Editing a minibinder against the toxin RelE

The binder covers a patch of strands and loops where hydrophobic side chains lie among lysines and arginines. This surface belongs to the addiction module toxin RelE from Candidatus Taylorbacteria. All structures and binding outcomes here are computed, not measured.

Target sequence: MEYKIVPTKTFERTLKKLDRAVAKRALAKINKLRNNTGEIIRLHFTPKGLEGLYKYKIGEWRVLLWLDESKKEITLYRVGHRKEIYRNL

Starting three-helix binder: GEEESEDEEEDALMLYGLFMDLVAEAIENSDDEEKAEMVREWLEDPEFREMMRIGIEAARREAQ

Predicted complex (target, then binder):
């Protein structure tokens, strides 16, 4: 059963900051997560309340996302270069 | 290894950014006790504090 991809307003803002070619590639890779979540990675540490937080690597870019296996949903939170994804918008 | 250390720093940076987002949101909504309690519990967790230390150091290096 495939996953529903749910972008957030924050994700859309960070996506718009990427070069068009990078954004297109990122969206294509993200769409594949609907049928295969095997490449998403748990963070080394997540505090209480953030247990569903994962990252997905696309070259030097990262997607920060929430995985809800019971609802079969992936909520996209942020996308950006690995060294810049922490910055507040 | 160094690659694992870099991944730990990357994760620390991501958590630092998320934490700063939550703090900013709590400030804007002065009556958001749920977020305030969550932030307080995190700051009391030694492992979270270590990740924040790593993230802050990494962010400082990137700002040079």
């Amino acid at each position: 059963m495939e996953y529903k991809i749910v972008p957030t307003k924050t994700f859309e803002r960070t996506l718009k900051k990427l070069d068009r070619a990078v954004a297109k590639r990122a969206l294509a890779k993200i769409n594949k997560l609907r049928n295969n979540t095997g490449e998403i990675i748990r963070l080394h540490f997540t505090p209480k309340g953030l247990e569903g937080l994962y990252k997905y690597k696309i070259g030097e870019w990262r997607v920060l996302l929430w995985l809800d296996e019971s609802k079969k949903e992936i909520t996209l939170y942020r996308v950006g270069h690995r060294k810049e994804i922490y910055r507040n918008l | 290894g160094e690659e694992e250390s870099e991944d730990e720093e990357e994760d620390a940076l991501m958590l630092y950014g998320l934490f700063m987002d939550l703090v900013a949101e709590a400030i804007e909504n002065s009556d958001d006790e749920e977020k305030a309690e969550m932030v307080r519990e995190w700051l009391e967790d030694p492992e979270f504090r270590e990740m924040m230390r790593i993230g802050i150091e990494a962010a400082r290096r990137e700002a040079q």

Each design edits the parent sequence, the best so far. Residues belong to the binder unless marked as the target's.

1. Glu8 grazes target His44, Asp11 bonds to target His44 and Lys55, Met14 contacts target Lys55, Arg62 and Ile85, and Leu18 meets target Leu50 and Tyr77. How do Glu8 to Gln, Asp11 to Glu, Met14 to Ile and Leu18 to Glu alter recognition? Predicted recognition worsens, and no reliable pose emerges. Placing a charge against hydrophobic residues at position 18 may contribute.

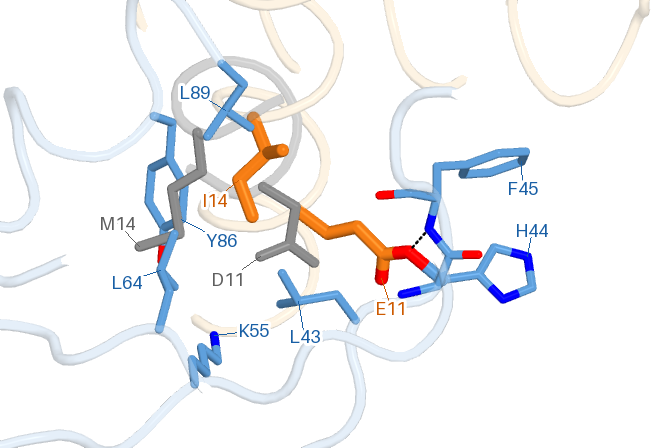
Met14 to Ile and Asp11 to Glu (old gray, new orange) near target His44, Lys55 and Leu64 (blue). Here and below, any dashes link polar atoms that lie close in one sampled model; the discussion ignores those that don't recur across predictions.

2. Asp21 bonds to target Tyr77 and Arg78, Glu47 rests on target Phe45, and Glu8 and Leu18 sit as before. Do Glu8 to Leu, Leu18 to Phe, Asp21 to Gln and Glu47 to Gly damage the interface? No, predicted binding benefits greatly, and all are kept. Leu8 leans on target His44, Gln21 meets target Leu89, and Phe18 reaches target Leu50, Leu53, Leu64, Tyr77 and Leu89. Broader hydrophobic contact probably outweighs the lost polar bonds.

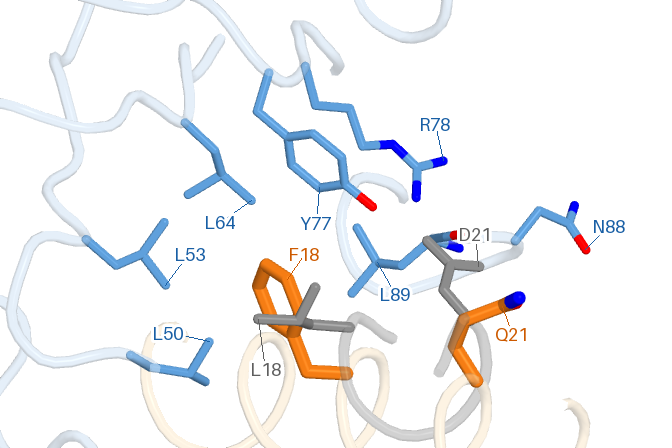
Leu18 to Phe and Asp21 to Gln near target Leu50, Tyr77 and Leu89.

3. Suppose Ser5 to Gln, Ala26 to Val and Met38 to Leu were present, replacing residues without lasting target contact. Would this be a poorer binder? No, it is predicted to be better, and becomes the parent sequence. Leu38 in helix 2 now lies against target Lys48, perhaps using its hydrocarbon stem, though the other edits could also help.

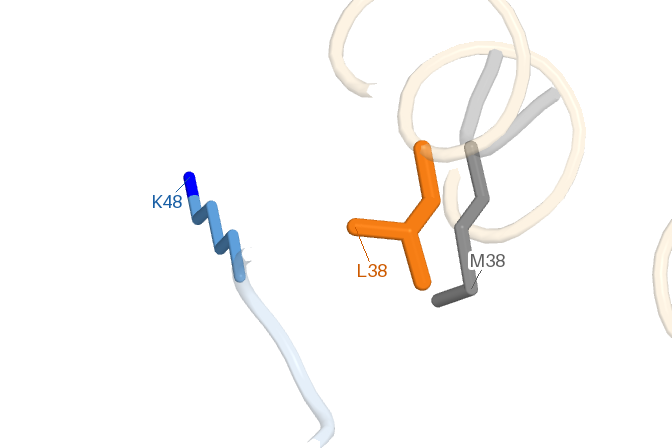
Met38 to Leu beside target Lys48.

4. In helix 1, Glu4 grazes target His44, Leu13 meets target Tyr86, and Leu15 covers target Leu43 and Phe45. Would Glu4 to Arg, Leu13 to Met and Leu15 to Lys be a step backward? Yes, predicted binding worsens sharply, leaving no dependable pose. Lysine probably suits that oily patch poorly.

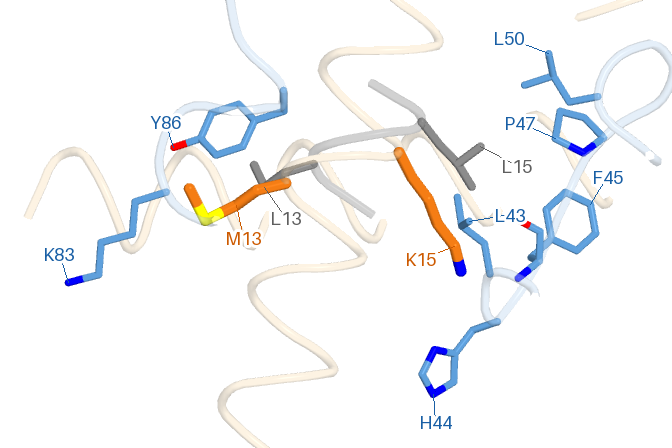
Leu15 to Lys and Leu13 to Met, overlaid on the parent's pose near target Leu43, Phe45 and Tyr86.

5. Phe18 fills the hollow around target Leu50, Gln21 meets target Leu89, Gly47 skims target Phe45, and Gly55 lacks steady contact. How do Phe18 to Leu, Gln21 to Glu, Gly47 to Glu and Gly55 to Ala alter recognition? Predicted recognition is essentially unchanged, so the parent sequence stays. Leu18 touches target Arg78, Glu21 forms a salt bridge with it, and Glu47 regains target Phe45, possibly offsetting the lost ring.

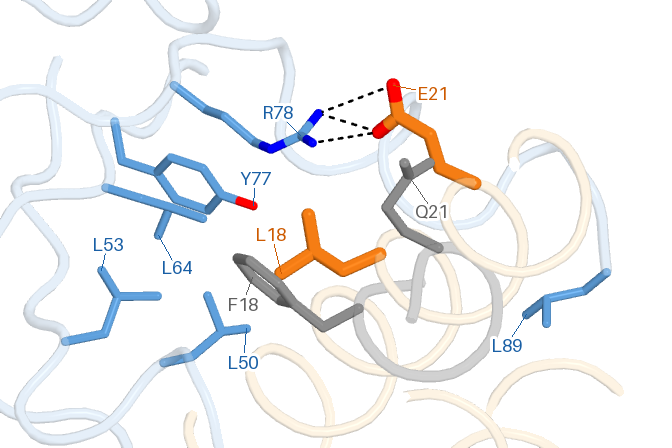
Phe18 to Leu and Gln21 to Glu near target Tyr77 and Arg78.

6. Glu4 grazes target His44, Gly17 skims target Tyr86 and Leu89, Phe18 occupies the hollow, and Glu62 hydrogen-bonds to target Tyr86. Do Glu4 to Lys, Gly17 to Asp, Phe18 to Tyr and Glu62 to Asp damage the interface? Yes, predicted binding suffers badly, with no convincing pose. A carboxylate and a hydroxyl may be costly to bury here.

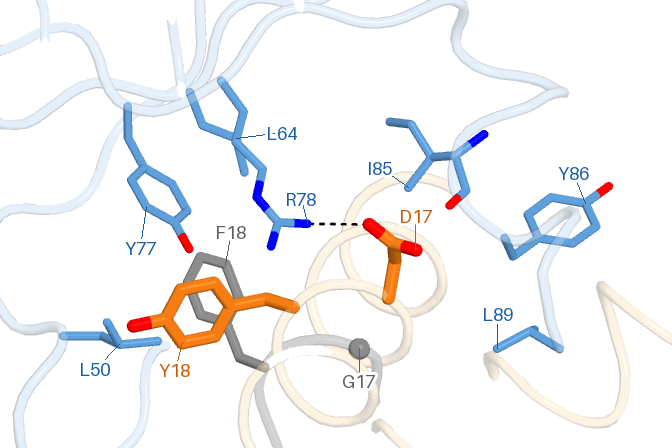
Phe18 to Tyr and Gly17 to Asp near target Tyr77, Tyr86 and Leu89.

7. Leu8 contacts target His44, Met14 meets target Arg62, Leu64 and Ile85, and Trp42 covers target Pro47 and Leu50. With Leu8 to Ser, Met14 to Val and Trp42 to Tyr, would the binder be poorer? Yes, much poorer in the prediction. Ser8 scarcely reaches target His44, Val14 shifts to target Leu43 and Tyr86, and Tyr42 loses target Leu50. Smaller side chains probably fit less snugly.

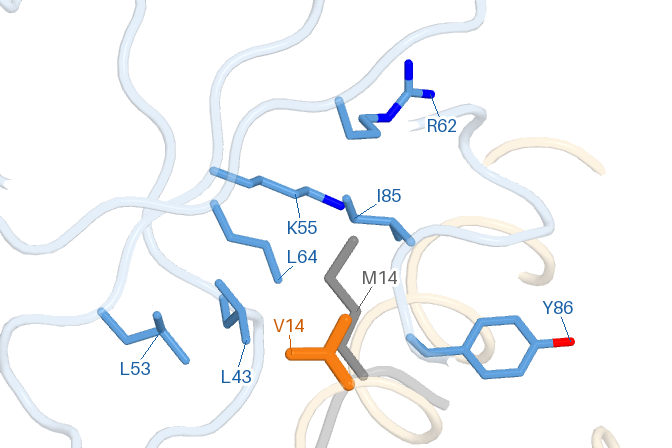
Met14 to Val near target Leu43, Leu64 and Ile85.

8. Met14 sits as before, Gly55 lacks steady contact, and Glu62 hydrogen-bonds to target Tyr86. Would Met14 to Ile, Gly55 to Ala and Glu62 to Met be a step backward? No, a predicted step forward, and all are kept. Ile14 spans target Leu43, Leu64, Ile85 and Tyr86, while Met62 lies against that tyrosine. Nonpolar packing may improve, and alanine may steady helix 3. Design 1 also carried Ile14, which points to its other edits as the trouble.

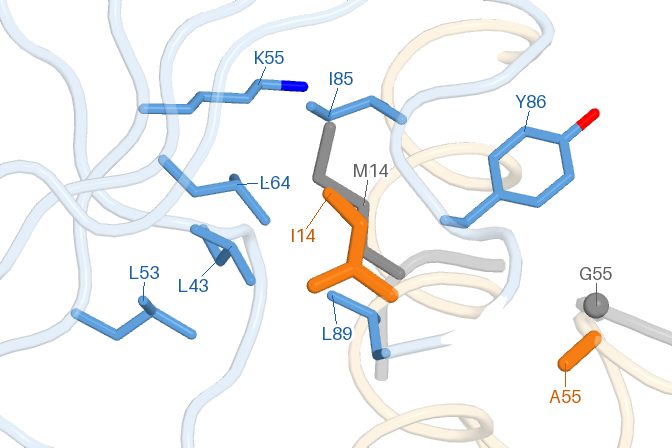
Met14 to Ile and Gly55 to Ala, with target Leu43, Ile85 and Tyr86.

9. Glu10 pairs with target Lys55 and Arg62, Gln21 now grazes target Leu89, Trp42 covers target Pro47 and Leu50, and Met51 meets target Phe45. How do Glu10 to Gln, Gln21 to Phe, Trp42 to Gln and Met51 to Asn alter recognition? Predicted recognition worsens greatly, and the pose is uncertain. The amides presumably replace neither the charge nor the hydrophobic bulk.

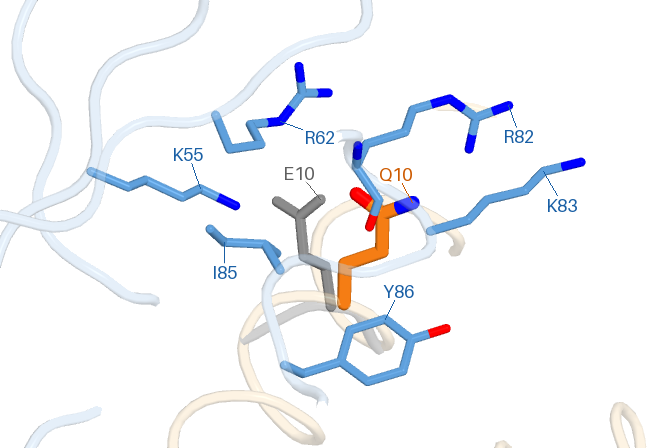
Glu10 to Gln, overlaid on the parent's pose near target Lys55 and Arg62.

10. Glu4 grazes target His44, Leu8 leans on it, and Phe48 and Met51 in helix 3 contact target Phe45. Do Glu4 to Ser, Leu8 to Asn, Phe48 to Ile and Met51 to Leu damage the interface? Yes, predicted binding suffers severely. Yet Ile48 and Leu51 keep the same partners, and Asn8 adds a hydrogen bond to target His44, so the contacts leave the loss unexplained.

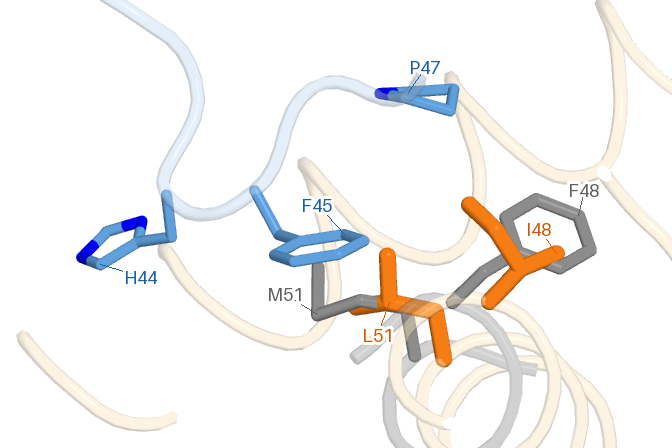
Phe48 to Ile and Met51 to Leu near target Phe45 and Pro47.

11. Ile27 and Ser30 lack steady target contact, while Glu41 pairs with target Lys48. Suppose Ile27 to Arg, Ser30 to Pro and Glu41 to Ser were present. Would the binder be poorer? No, it is predicted to be about as good, and the parent sequence stays. Ser41 only brushes the lysine, suggesting that this salt bridge is dispensable.

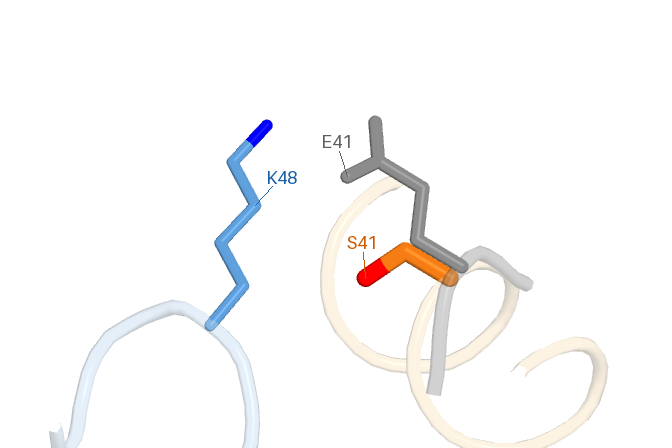
Glu41 to Ser beside target Lys48.

12. Leu8, Leu13, Leu15 and Leu38 contact target His44, Tyr86, Phe45 and Lys48, respectively. Would Leu8 to Tyr, Leu13 to Trp, Leu15 to Ile and Leu38 to Glu be a step backward? Yes, predicted binding worsens steeply. The new rings keep the old partners, but Ile15 loses target Phe45, Glu38 hardly reaches target Lys48, and Ile14 leaves target Tyr86. The altered shapes may unsettle neighbouring packing.

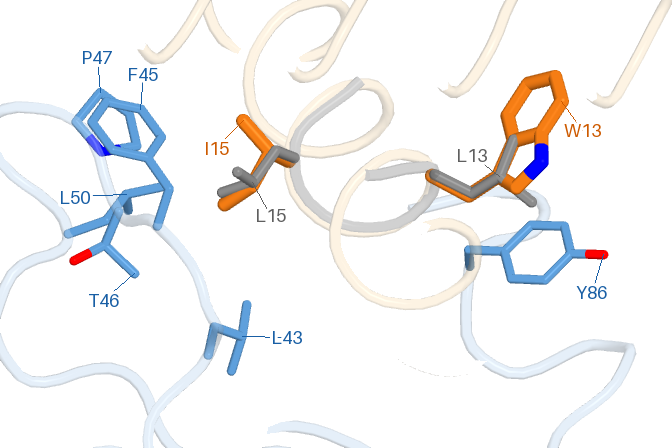
Leu15 to Ile and Leu13 to Trp near target Phe45 and Tyr86.

13. Asp7 and Glu41 pair with target Lys57 and Lys48, respectively, Leu13 meets target Tyr86, and Phe18 fills the hollow. How do Asp7 to Gln, Leu13 to Arg, Phe18 to Val and Glu41 to Phe alter recognition? Predicted recognition worsens drastically, without a trustworthy pose. Valine may underfill the hollow, while the charge changes probably reduce attraction to this basic surface.

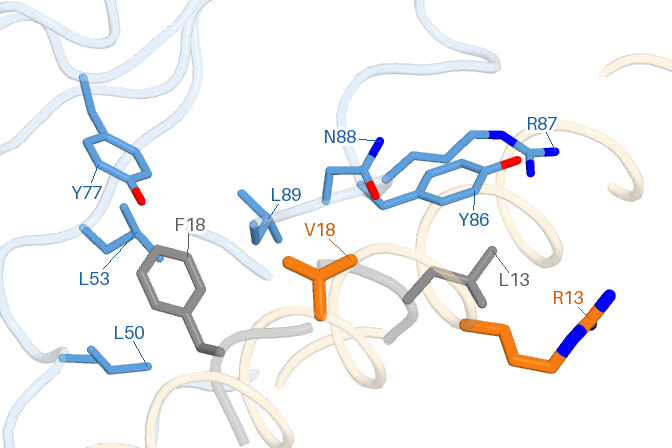
Phe18 to Val and Leu13 to Arg, overlaid on the parent's pose near target Tyr77 and Tyr86.

14. Asp7 and Glu10 pair with the target's basic strand residues, while Phe18 and Trp42 share target Leu50. Do Asp7 to Glu, Glu10 to Tyr, Phe18 to Tyr and Trp42 to Met damage the interface? Yes, predicted binding suffers heavily. Glu7 takes over target Lys55 and Arg62 as Tyr10 turns toward target Tyr86. Tyr18 retains only target Leu50, which Met42 merely skims. Lost aromatic packing probably contributes.

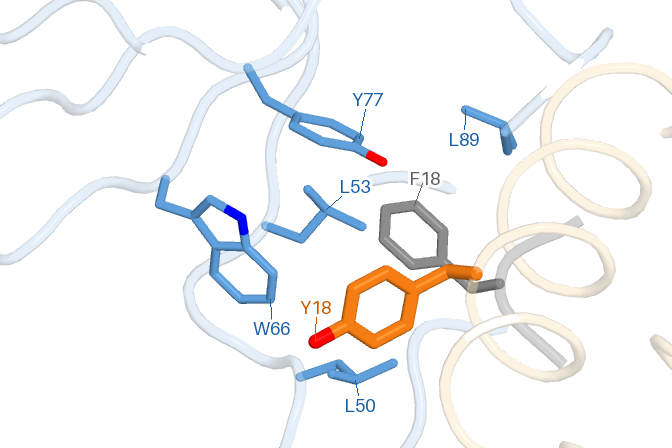
Phe18 to Tyr near target Leu50, Trp66 and Tyr77.

15. Asp7 pairs with target Lys57, while Ile27 and Glu50 lack steady contact. With Asp7 to Ser, Ile27 to Arg and Glu50 to Tyr, would the binder be poorer? Yes, it is predicted to be far poorer. Ser7 only brushes target Lys55, and Glu10, Ile14 and Leu15 lose some packing. Since design 11 tolerates Arg27, the missing salt bridge is a likelier cause, though Tyr50 may contribute.

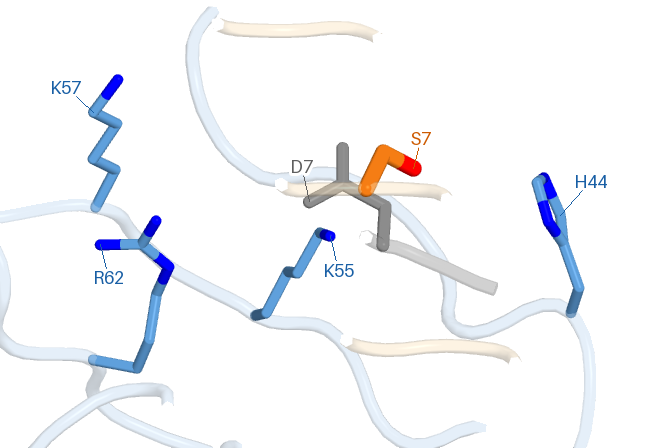
Asp7 to Ser near target Lys55 and Lys57.

16. Glu2, Asp31 and Val39 make no lasting target contact. Would Glu2 to Ser, Asp31 to Glu and Val39 to Leu be a step backward? No, the prediction is more like standing still, and the parent sequence stays. The replacements also remain off the interface, which probably explains this.

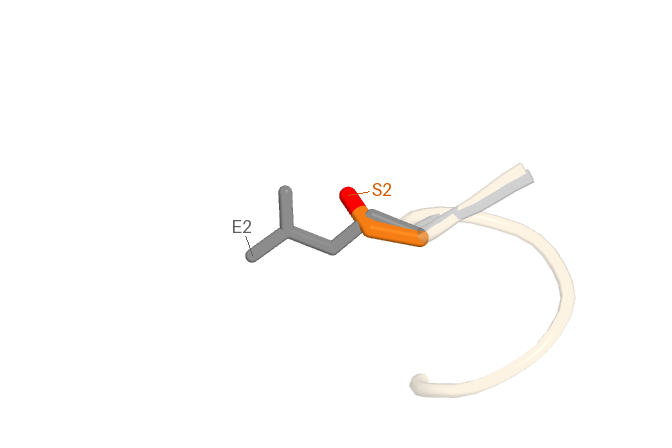
Glu2 to Ser, with no target residue nearby.

Design 8 is the best overall, combining the edits of designs 2, 3 and 8. It has a confidently modelled interface and is predicted to bind far better than the start.

Final sequence: GEEEQEDLEEDALILYGFFMQLVAEVIENSDDEEKAELVREWLEDPGFREMMRIAIEAARRMAQ

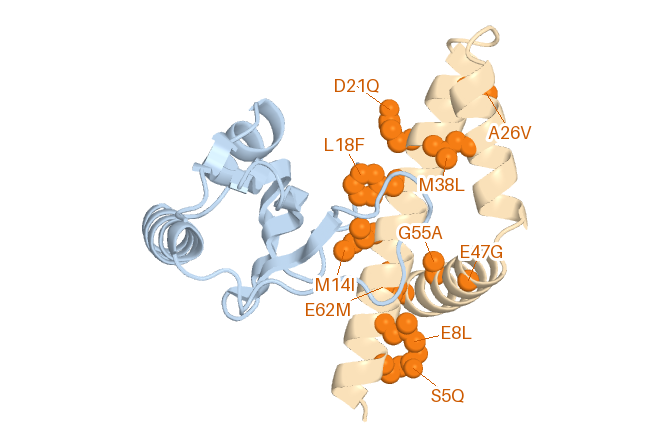
The final complex, with the target pale blue, the binder pale orange and side chains changed from the start as orange spheres.

The predictions favor acidic Asp7, Glu10 and Asp11 facing target Lys55, Lys57 and Arg62. Along the same helix they favor nonpolar side chains: leucines at 8, 13 and 15, Ile14, and Phe18 in the hollow, although Leu18 serves in a design that also carries Glu21. Leu38, Trp42, Phe48 and Met51 cover the target loop from Phe45 to Leu50, and Met62 meets target Tyr86.

They disfavor removing the acids at 7 and 10, putting charges or hydroxyls into the hydrophobic contacts, and shrinking Trp42. Because the edits come in groups, each of these preferences remains an inference.